# Mutating a minibinder against HPr

The binder covers a largely helical surface of the bacterial phosphocarrier protein HPr, where exposed leucine, isoleucine and methionine side chains lie among polar and basic residues. Every gain, loss or lack of change described here is a computational estimate, as is every structure; nothing is measured.

Target sequence: MRTAKATVADPVGFHLRAAGRIVKLAKTFASDVTVRFSGRSANAKSIMGLASLAADHGSVVELEVAGPDEVAATEALIHLIEVELAHNEKQEG

Starting binder, 66 residues: SNHNFKKLTPEEFTEAGFLALMLEHPEIGEATFTEILKEAEEKGIKKFSDEFWARVHNRVVERVNQ

Here is the predicted structure of the unmutated complex.
């Protein structure tokens, strides 16, 4: 099992848009992924679960990743949450 | 997109269908989520219930058909 922290870079937080991208990535991994925030937790493969966390921009979430690809999944999810989600504002039409 | 989305009852609702709708229309989905969240507080709808998510889904469908 691998655990890590990630700071939410998306300007609107873990709403449906960011949650959808996280789910899409998480589903490419075999590992189980749990995201924790403020005493609540969600399955990272559930868009409704993630959005229900209501984690805002700048919030720190905890990842718990367990499975055959847990290292790769953890690194990819941290990169998405902290880096790739921050770049959406430049590409909005 | 290639899909026509329909309004659903809470019993017809699936997470896979919801995900597909939100991935196809992420900006409308985000705006609608925020609106329904405020309305749930005002109307006493349980946040993140099946009814809540069906309302999000159905309003997105309504908007994408406009």
């Amino acid at each position: 099992m691998r655990t890590a922290k990630a700071t939410v870079a998306d300007p609107v937080g873990f709403h449906l848009r960011a949650a959808g991208r996280i789910v899409k990535l998480a589903k490419t991994f075999a590992s189980d992924v749990t995201v924790r925030f403020s005493g609540r937790s969600a399955n990272a493969k559930s868009i409704m679960g993630l959005a229900s966390l209501a984690a805002d921009h700048g919030s720190v979430v905890e990842l718990e990743v367990a499975g055959p690809d847990e290292v790769a999944a953890t690194e990819a999810l941290i990169h998405l949450i902290e880096v790739e989600l921050a770049h959406n504002e430049k590409q909005e039409g | 997109s290639n899909h026509n989305f329909k309004k659903l009852t809470p019993e017809e609702f699936t997470e896979a269908g919801f995900l597909a709708l939100m991935l196809e229309h992420p900006e409308i989905g985000e705006a609608t989520f925020t609106e329904i969240l405020k309305e749930a507080e005002e109307k006493g709808i349980k946040k993140f219930s099946d009814e809540f998510w069906a309302r999000v889904h159905n309003r997105v469908v309504e908007r994408v058909n406009q």

Each variant mutates the incumbent, the best binder so far, and its mutations carry forward only if it ranks higher.

## Glu41 to Lys, Trp53 to Phe

The first variant has lysine in place of Glu41, which makes no stable target contact, and phenylalanine in place of Trp53, which reaches from helix 3 to HPr's Leu16, Met48 and Ala51. It ranks lower. The binder docks differently, with Phe53 against target Leu16 and Arg17; neither mutation can be blamed alone.

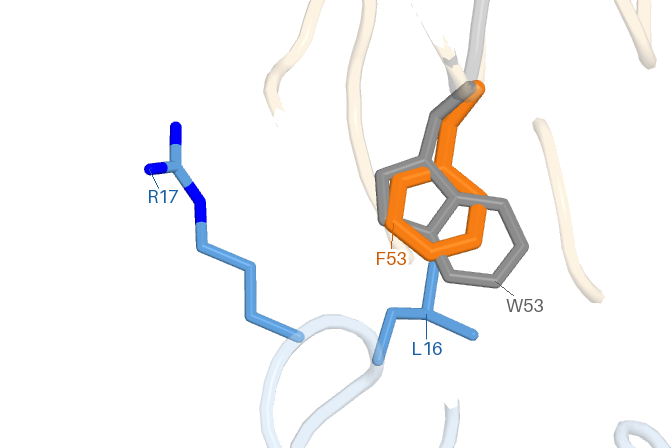
Phenylalanine (orange) in place of Trp53 (gray), with target Leu16 and Arg17 (blue) and the old binder superimposed on the new pose. Throughout, dashed lines are the polar contacts of just the one model drawn; the text goes by what most predictions agree on, which may be fewer bonds.

## Glu15 to Asp, Met22 to Ile

Helix 1 takes aspartate in place of Glu15, which hydrogen-bonds to HPr's Ser46 and Ile47 backbone, and isoleucine in place of Met22, which touches HPr's Leu16 and Ile47. The pair is predicted to be advantageous, and both stay. Those contacts persist, Asp15 adds a bond to the target's Met48 backbone, and binder Leu19 reaches target Lys27. The shorter carboxylate may fit this helix end better, though its contribution is not isolated.

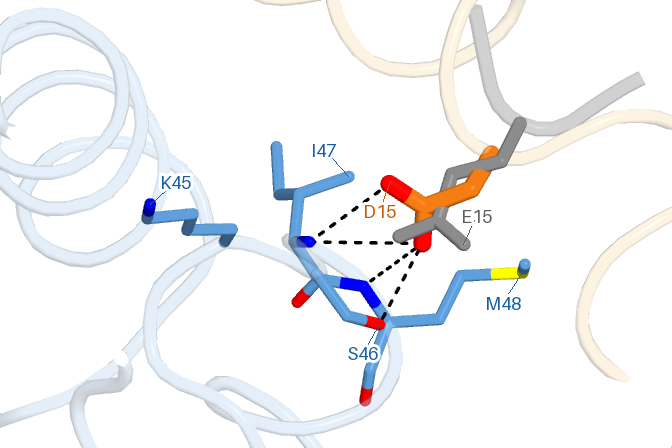
Aspartate in place of Glu15, with target Lys45, Ser46, Ile47 and Met48.

## Glu30 to Ile

Binder Glu30, in helix 2, hydrogen-bonds to target His15 and the backbone of Leu16 and Arg17. With isoleucine in its place, the variant ranks far lower. Isoleucine only grazes these residues and its side chain cannot hydrogen-bond, which probably explains the drop.

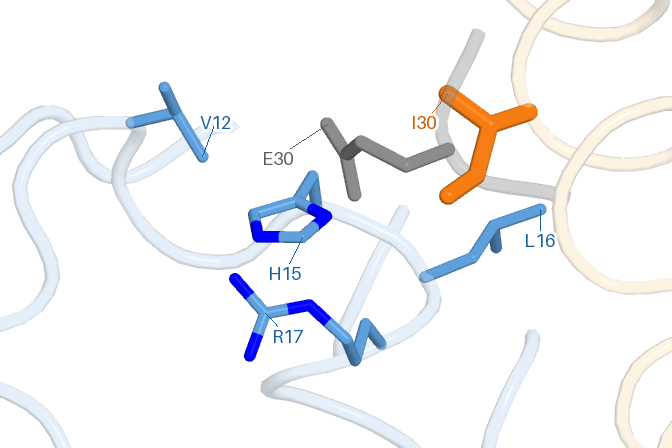
Isoleucine in place of Glu30, with target Val12, His15, Leu16 and Arg17.

## Trp53 to Val

Next comes valine in place of Trp53, whose ring covers HPr's Leu16, Met48 and Ala51. This is computed to be highly unfavorable. No reliable docking emerges, perhaps because valine is too short to span that patch.

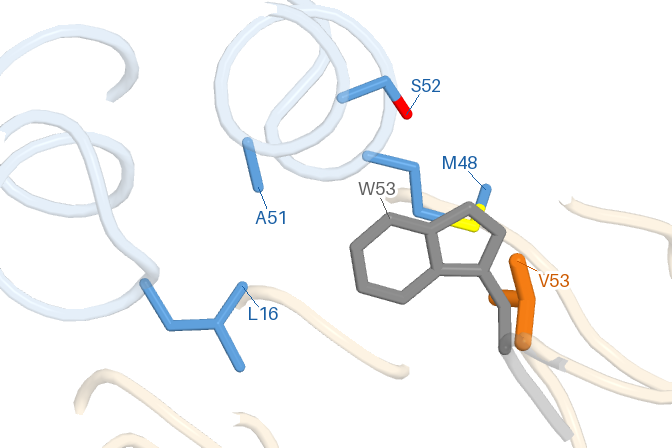
Valine in place of Trp53, overlaid on the earlier pose with target Leu16, Met48, Ala51 and Ser52.

## Ala16 to Glu, Trp53 to Phe

Here the binder has glutamate in place of Ala16, a helix 1 residue without a consistent partner, and phenylalanine in place of Trp53, over target Leu16, Met48 and Ala51. It outperforms the incumbent in silico and replaces it. Phe53 retains Met48 and Ala51, binder Glu30 picks up target Val12, and Glu16 makes no lasting contact. Since Phe53 also appears in the lower-ranked first variant, the accompanying mutation seems to matter, but the contacts do not show how.

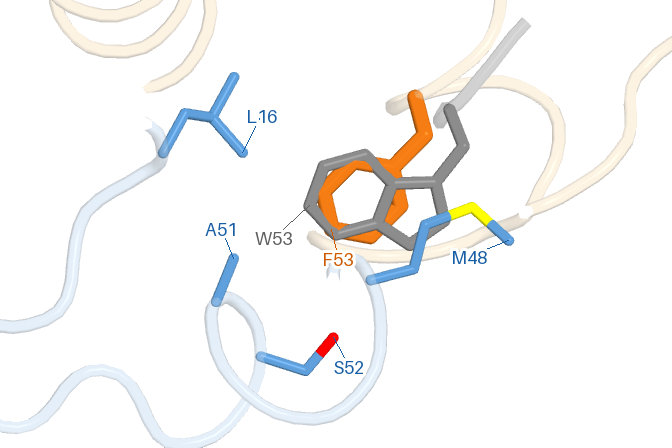
Phenylalanine in place of Trp53, with target Leu16, Met48, Ala51 and Ser52.

## Lys43 to Glu

Glutamate in place of Lys43 reverses a helix 2 charge that has no regular contact with HPr. The variant is predicted to bind more weakly. Glu43 finds no partner either, so the contacts leave this unexplained.

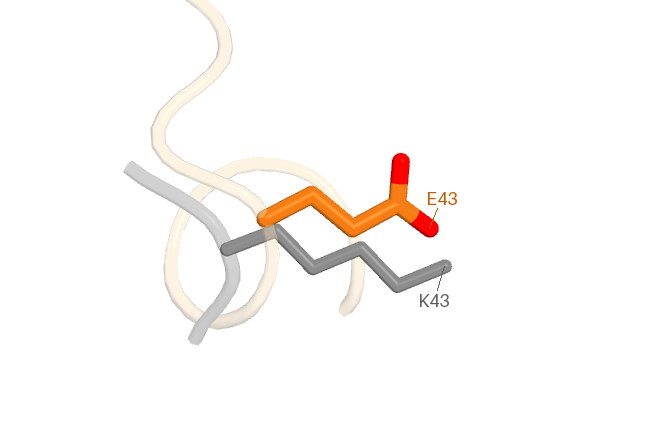
Glutamate in place of Lys43, with no target residue near enough to draw.

## Phe53 to Leu

Leucine in place of Phe53 removes the ring resting on target Met48 and Ala51. The mutation is predicted to be severely damaging. The binder's placement becomes uncertain, suggesting that hydrophobicity alone is not enough here.

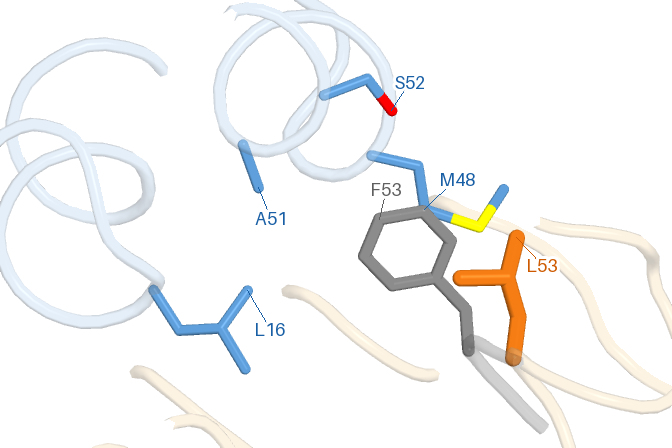
Leucine in place of Phe53, overlaid on the earlier pose with target Leu16, Met48, Ala51 and Ser52.

## Phe53 to Ser

Serine in place of Phe53 puts a small polar group over the same two target residues. It ranks far lower. Ser53 keeps only Met48 and the binder shifts: its Glu16 gains a salt bridge to target Lys27, but Asp15 loses its hydrogen bonds to target Ser46 and Met48. An aromatic ring at 53 may help hold the binder in register.

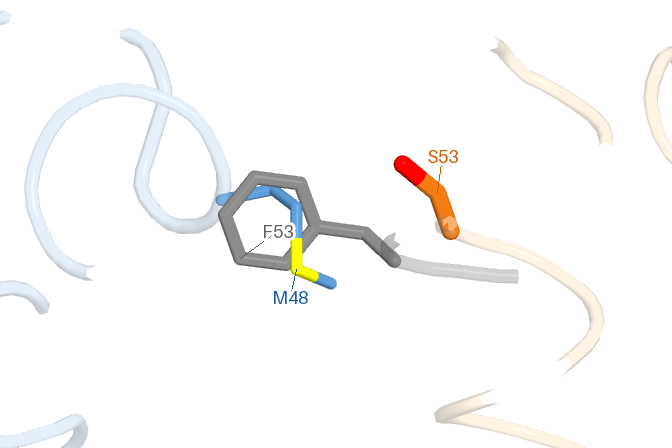
Serine in place of Phe53, with target Met48 and the old binder superimposed on the new pose.

## Asp15 to Leu, Ile22 to Phe

This variant has leucine in place of Asp15, the hydrogen-bond partner of HPr's Ser46, Ile47 and Met48, and phenylalanine in place of Ile22, which meets HPr's Leu16 and Ile47. It underperforms badly in silico. In a different docking, Leu15 lies on target Leu16, and Phe22 on target Ile47 and Met48. Lost hydrogen bonds, added bulk or both could be responsible.

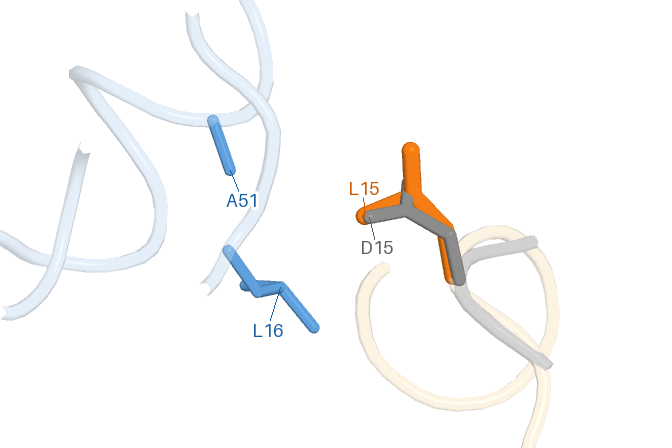
Leucine in place of Asp15, with target Leu16 and Ala51 and the old binder superimposed on the new pose.

## Phe18 to Arg

Binder Phe18, in helix 1, lies against target Leu16 and Met48. Arginine in its place is computed to be strongly unfavorable. The complex has no dependable geometry, plausibly because a charge now faces nonpolar side chains.

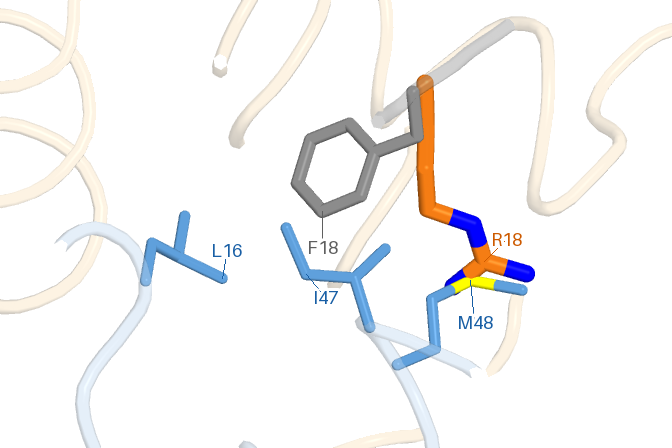
Arginine in place of Phe18, overlaid on the earlier pose with target Leu16, Ile47 and Met48.

## Leu19 to Gln, Asp50 to Tyr

Helix 1 receives glutamine in place of Leu19, which contacts HPr's Val23, Lys27 and Ile47, and helix 3 tyrosine in place of Asp50, which brushes HPr's Met48. Predicted binding is weaker. Tyr50 leans on Met48, but Gln19 loses Lys27 and binder Glu30 loses target Val12. A polar amide may suit this surface less well, though the tyrosine could contribute.

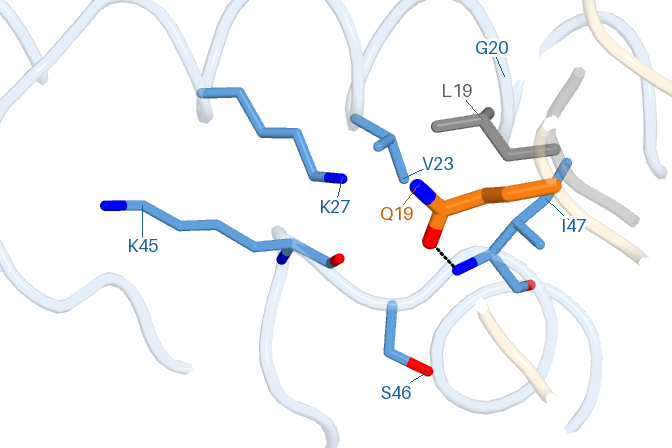
Glutamine in place of Leu19, with target residues including Val23, Lys27 and Ile47.

## Asp15 to Leu, Asp50 to Phe

Leucine in place of Asp15, which bonds to HPr's Ser46 and nearby backbone, now accompanies phenylalanine in place of Asp50, at the edge of target Met48. The variant ranks far lower. It cannot be placed with confidence, and the two Leu15 variants together suggest, without isolating it, that the carboxylate matters.

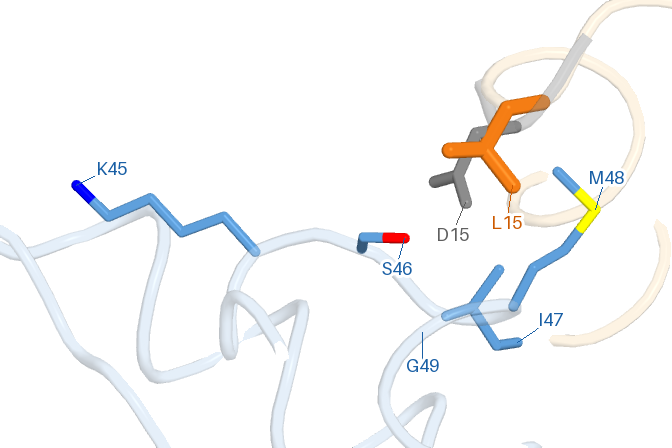
Leucine in place of Asp15, overlaid on the earlier pose with target Lys45 through Gly49.

## Leu19 to Ile, Asp50 to Val

Isoleucine in place of Leu19, over HPr's Val23, Lys27 and Ile47, comes with valine in place of Asp50, beside HPr's Met48. Together they are predicted to be very damaging. No trustworthy pose results. Both new residues are beta-branched and might strain their helices, but their effects cannot be separated.

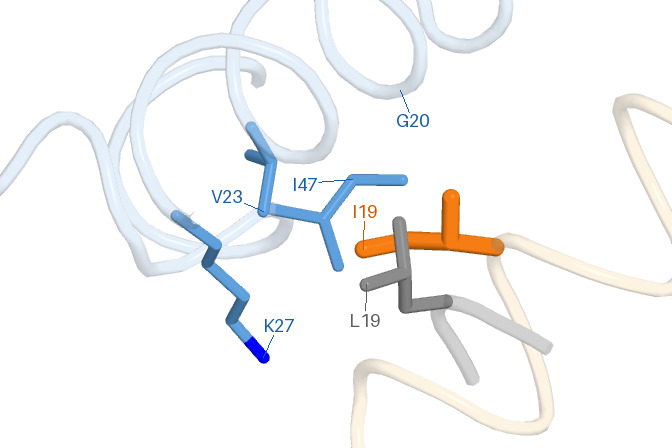
Isoleucine in place of Leu19, with target Gly20, Val23, Lys27 and Ile47.

## Phe13 to Met, Gly29 to Tyr

The binder takes methionine in place of Phe13, a loop residue on target Met48, and tyrosine in place of Gly29, which skims target Leu16 from helix 2. This ranks far below the incumbent. Docking is unresolved; tyrosine may not fit where glycine does, although methionine could share the blame.

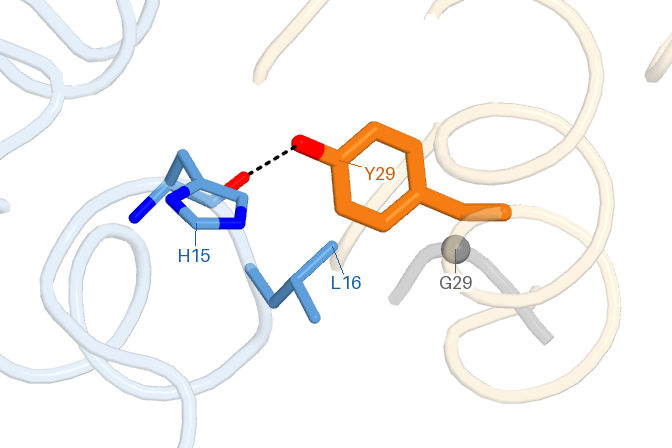
Tyrosine in place of Gly29, with target His15 and Leu16.

## Glu27 to Leu, Phe33 to Leu

Helix 2 gets leucine in place of both Glu27, which has no persistent target contact, and Phe33, which covers HPr's His15, Leu16 and Ala51. The combination is computed to be highly unfavorable. No convincing complex forms, possibly for want of the ring, though either mutation could be the cause.

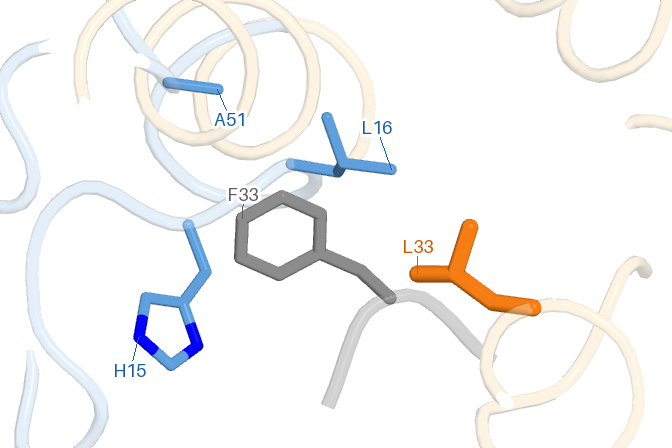
Leucine in place of Phe33, overlaid on the earlier pose with target His15, Leu16 and Ala51.

## Phe13 to Leu

Leucine in place of Phe13 alters the loop contact with target Met48. The variant ranks higher and becomes the incumbent. Leu13 still meets Met48, while binder Asp15 stops packing against it but keeps its hydrogen bonds. A ring seems unnecessary here, though the contacts do not explain the gain.

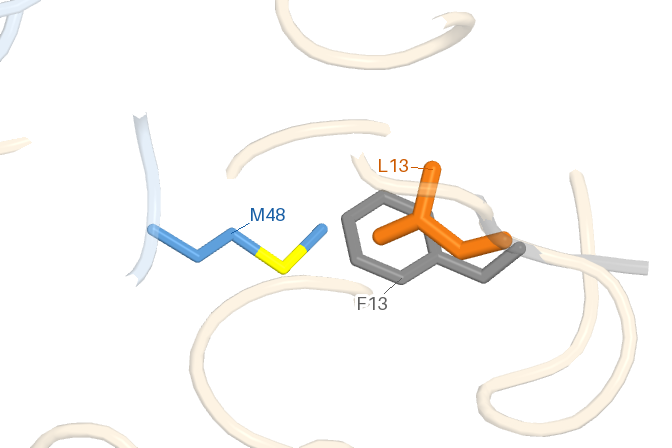
Leucine in place of Phe13, with target Met48.

## Phe33 to Tyr

Tyrosine in place of Phe33 adds a hydroxyl to the ring on HPr's His15, Leu16 and Ala51. It is predicted to be tolerated, ranking about the same, so Phe33 stays. Tyr33 keeps His15 and Leu16 while binder Phe48 takes up Ala51, which may compensate.

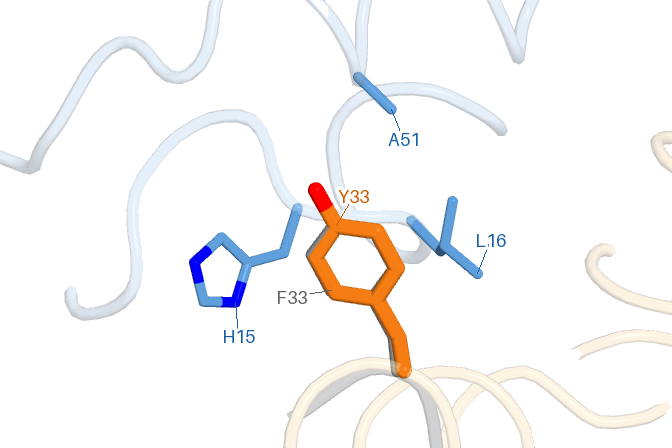
Tyrosine in place of Phe33, with target His15, Leu16 and Ala51.

## Leu13, Asp15, Glu16, Ile22 and Phe53 together

The best design overall carries these mutations, ranks far higher than the start and has a confidently predicted interface.

Final sequence: SNHNFKKLTPEELTDEGFLALILEHPEIGEATFTEILKEAEEKGIKKFSDEFFARVHNRVVERVNQ

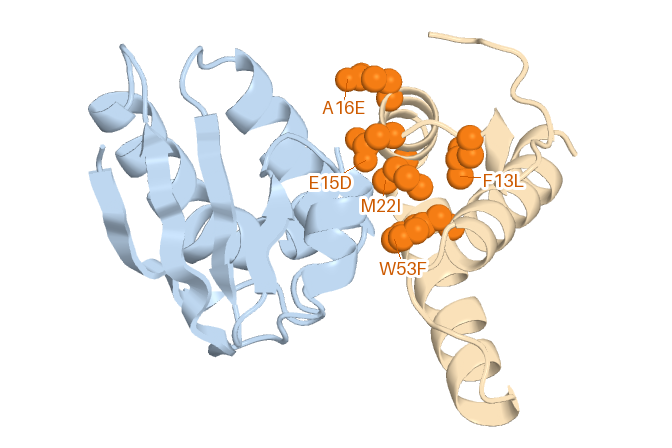
The final complex, with HPr pale blue, the binder pale orange and side chains that differ from the start as orange spheres.

The predictions favor a hydrophobic center with a carboxylate on either side. Binder Phe18, Ile22, Phe33 and Phe53 cover HPr's Leu16, Ile47, Met48 and Ala51. Asp15 hydrogen-bonds to target Ser46 and the backbone of Ile47 and Met48, while Glu30 does likewise with target His15, Leu16 and Arg17. Both acids sit at the start of a target helix, where free backbone amides generally welcome negative charge.

Around this center, the favored binder has Leu13 on target Met48, Leu19 on target Val23, Lys27 and Ile47, Leu23 on target Gly20 and Lys24, and Phe48 on target Ser52 and Ala54. In the final model, binder Glu16 also forms a salt bridge with target Lys27.

The predictions support aromatic rings at binder positions 33 and 53, and argue against a small or aliphatic residue at 53, arginine at 18, isoleucine at 30 and glutamate at 43. Less certainly, because these mutations come in pairs, they disfavor leucine at 15 or 33, bulk at 29, and replacing Leu19 or Asp50.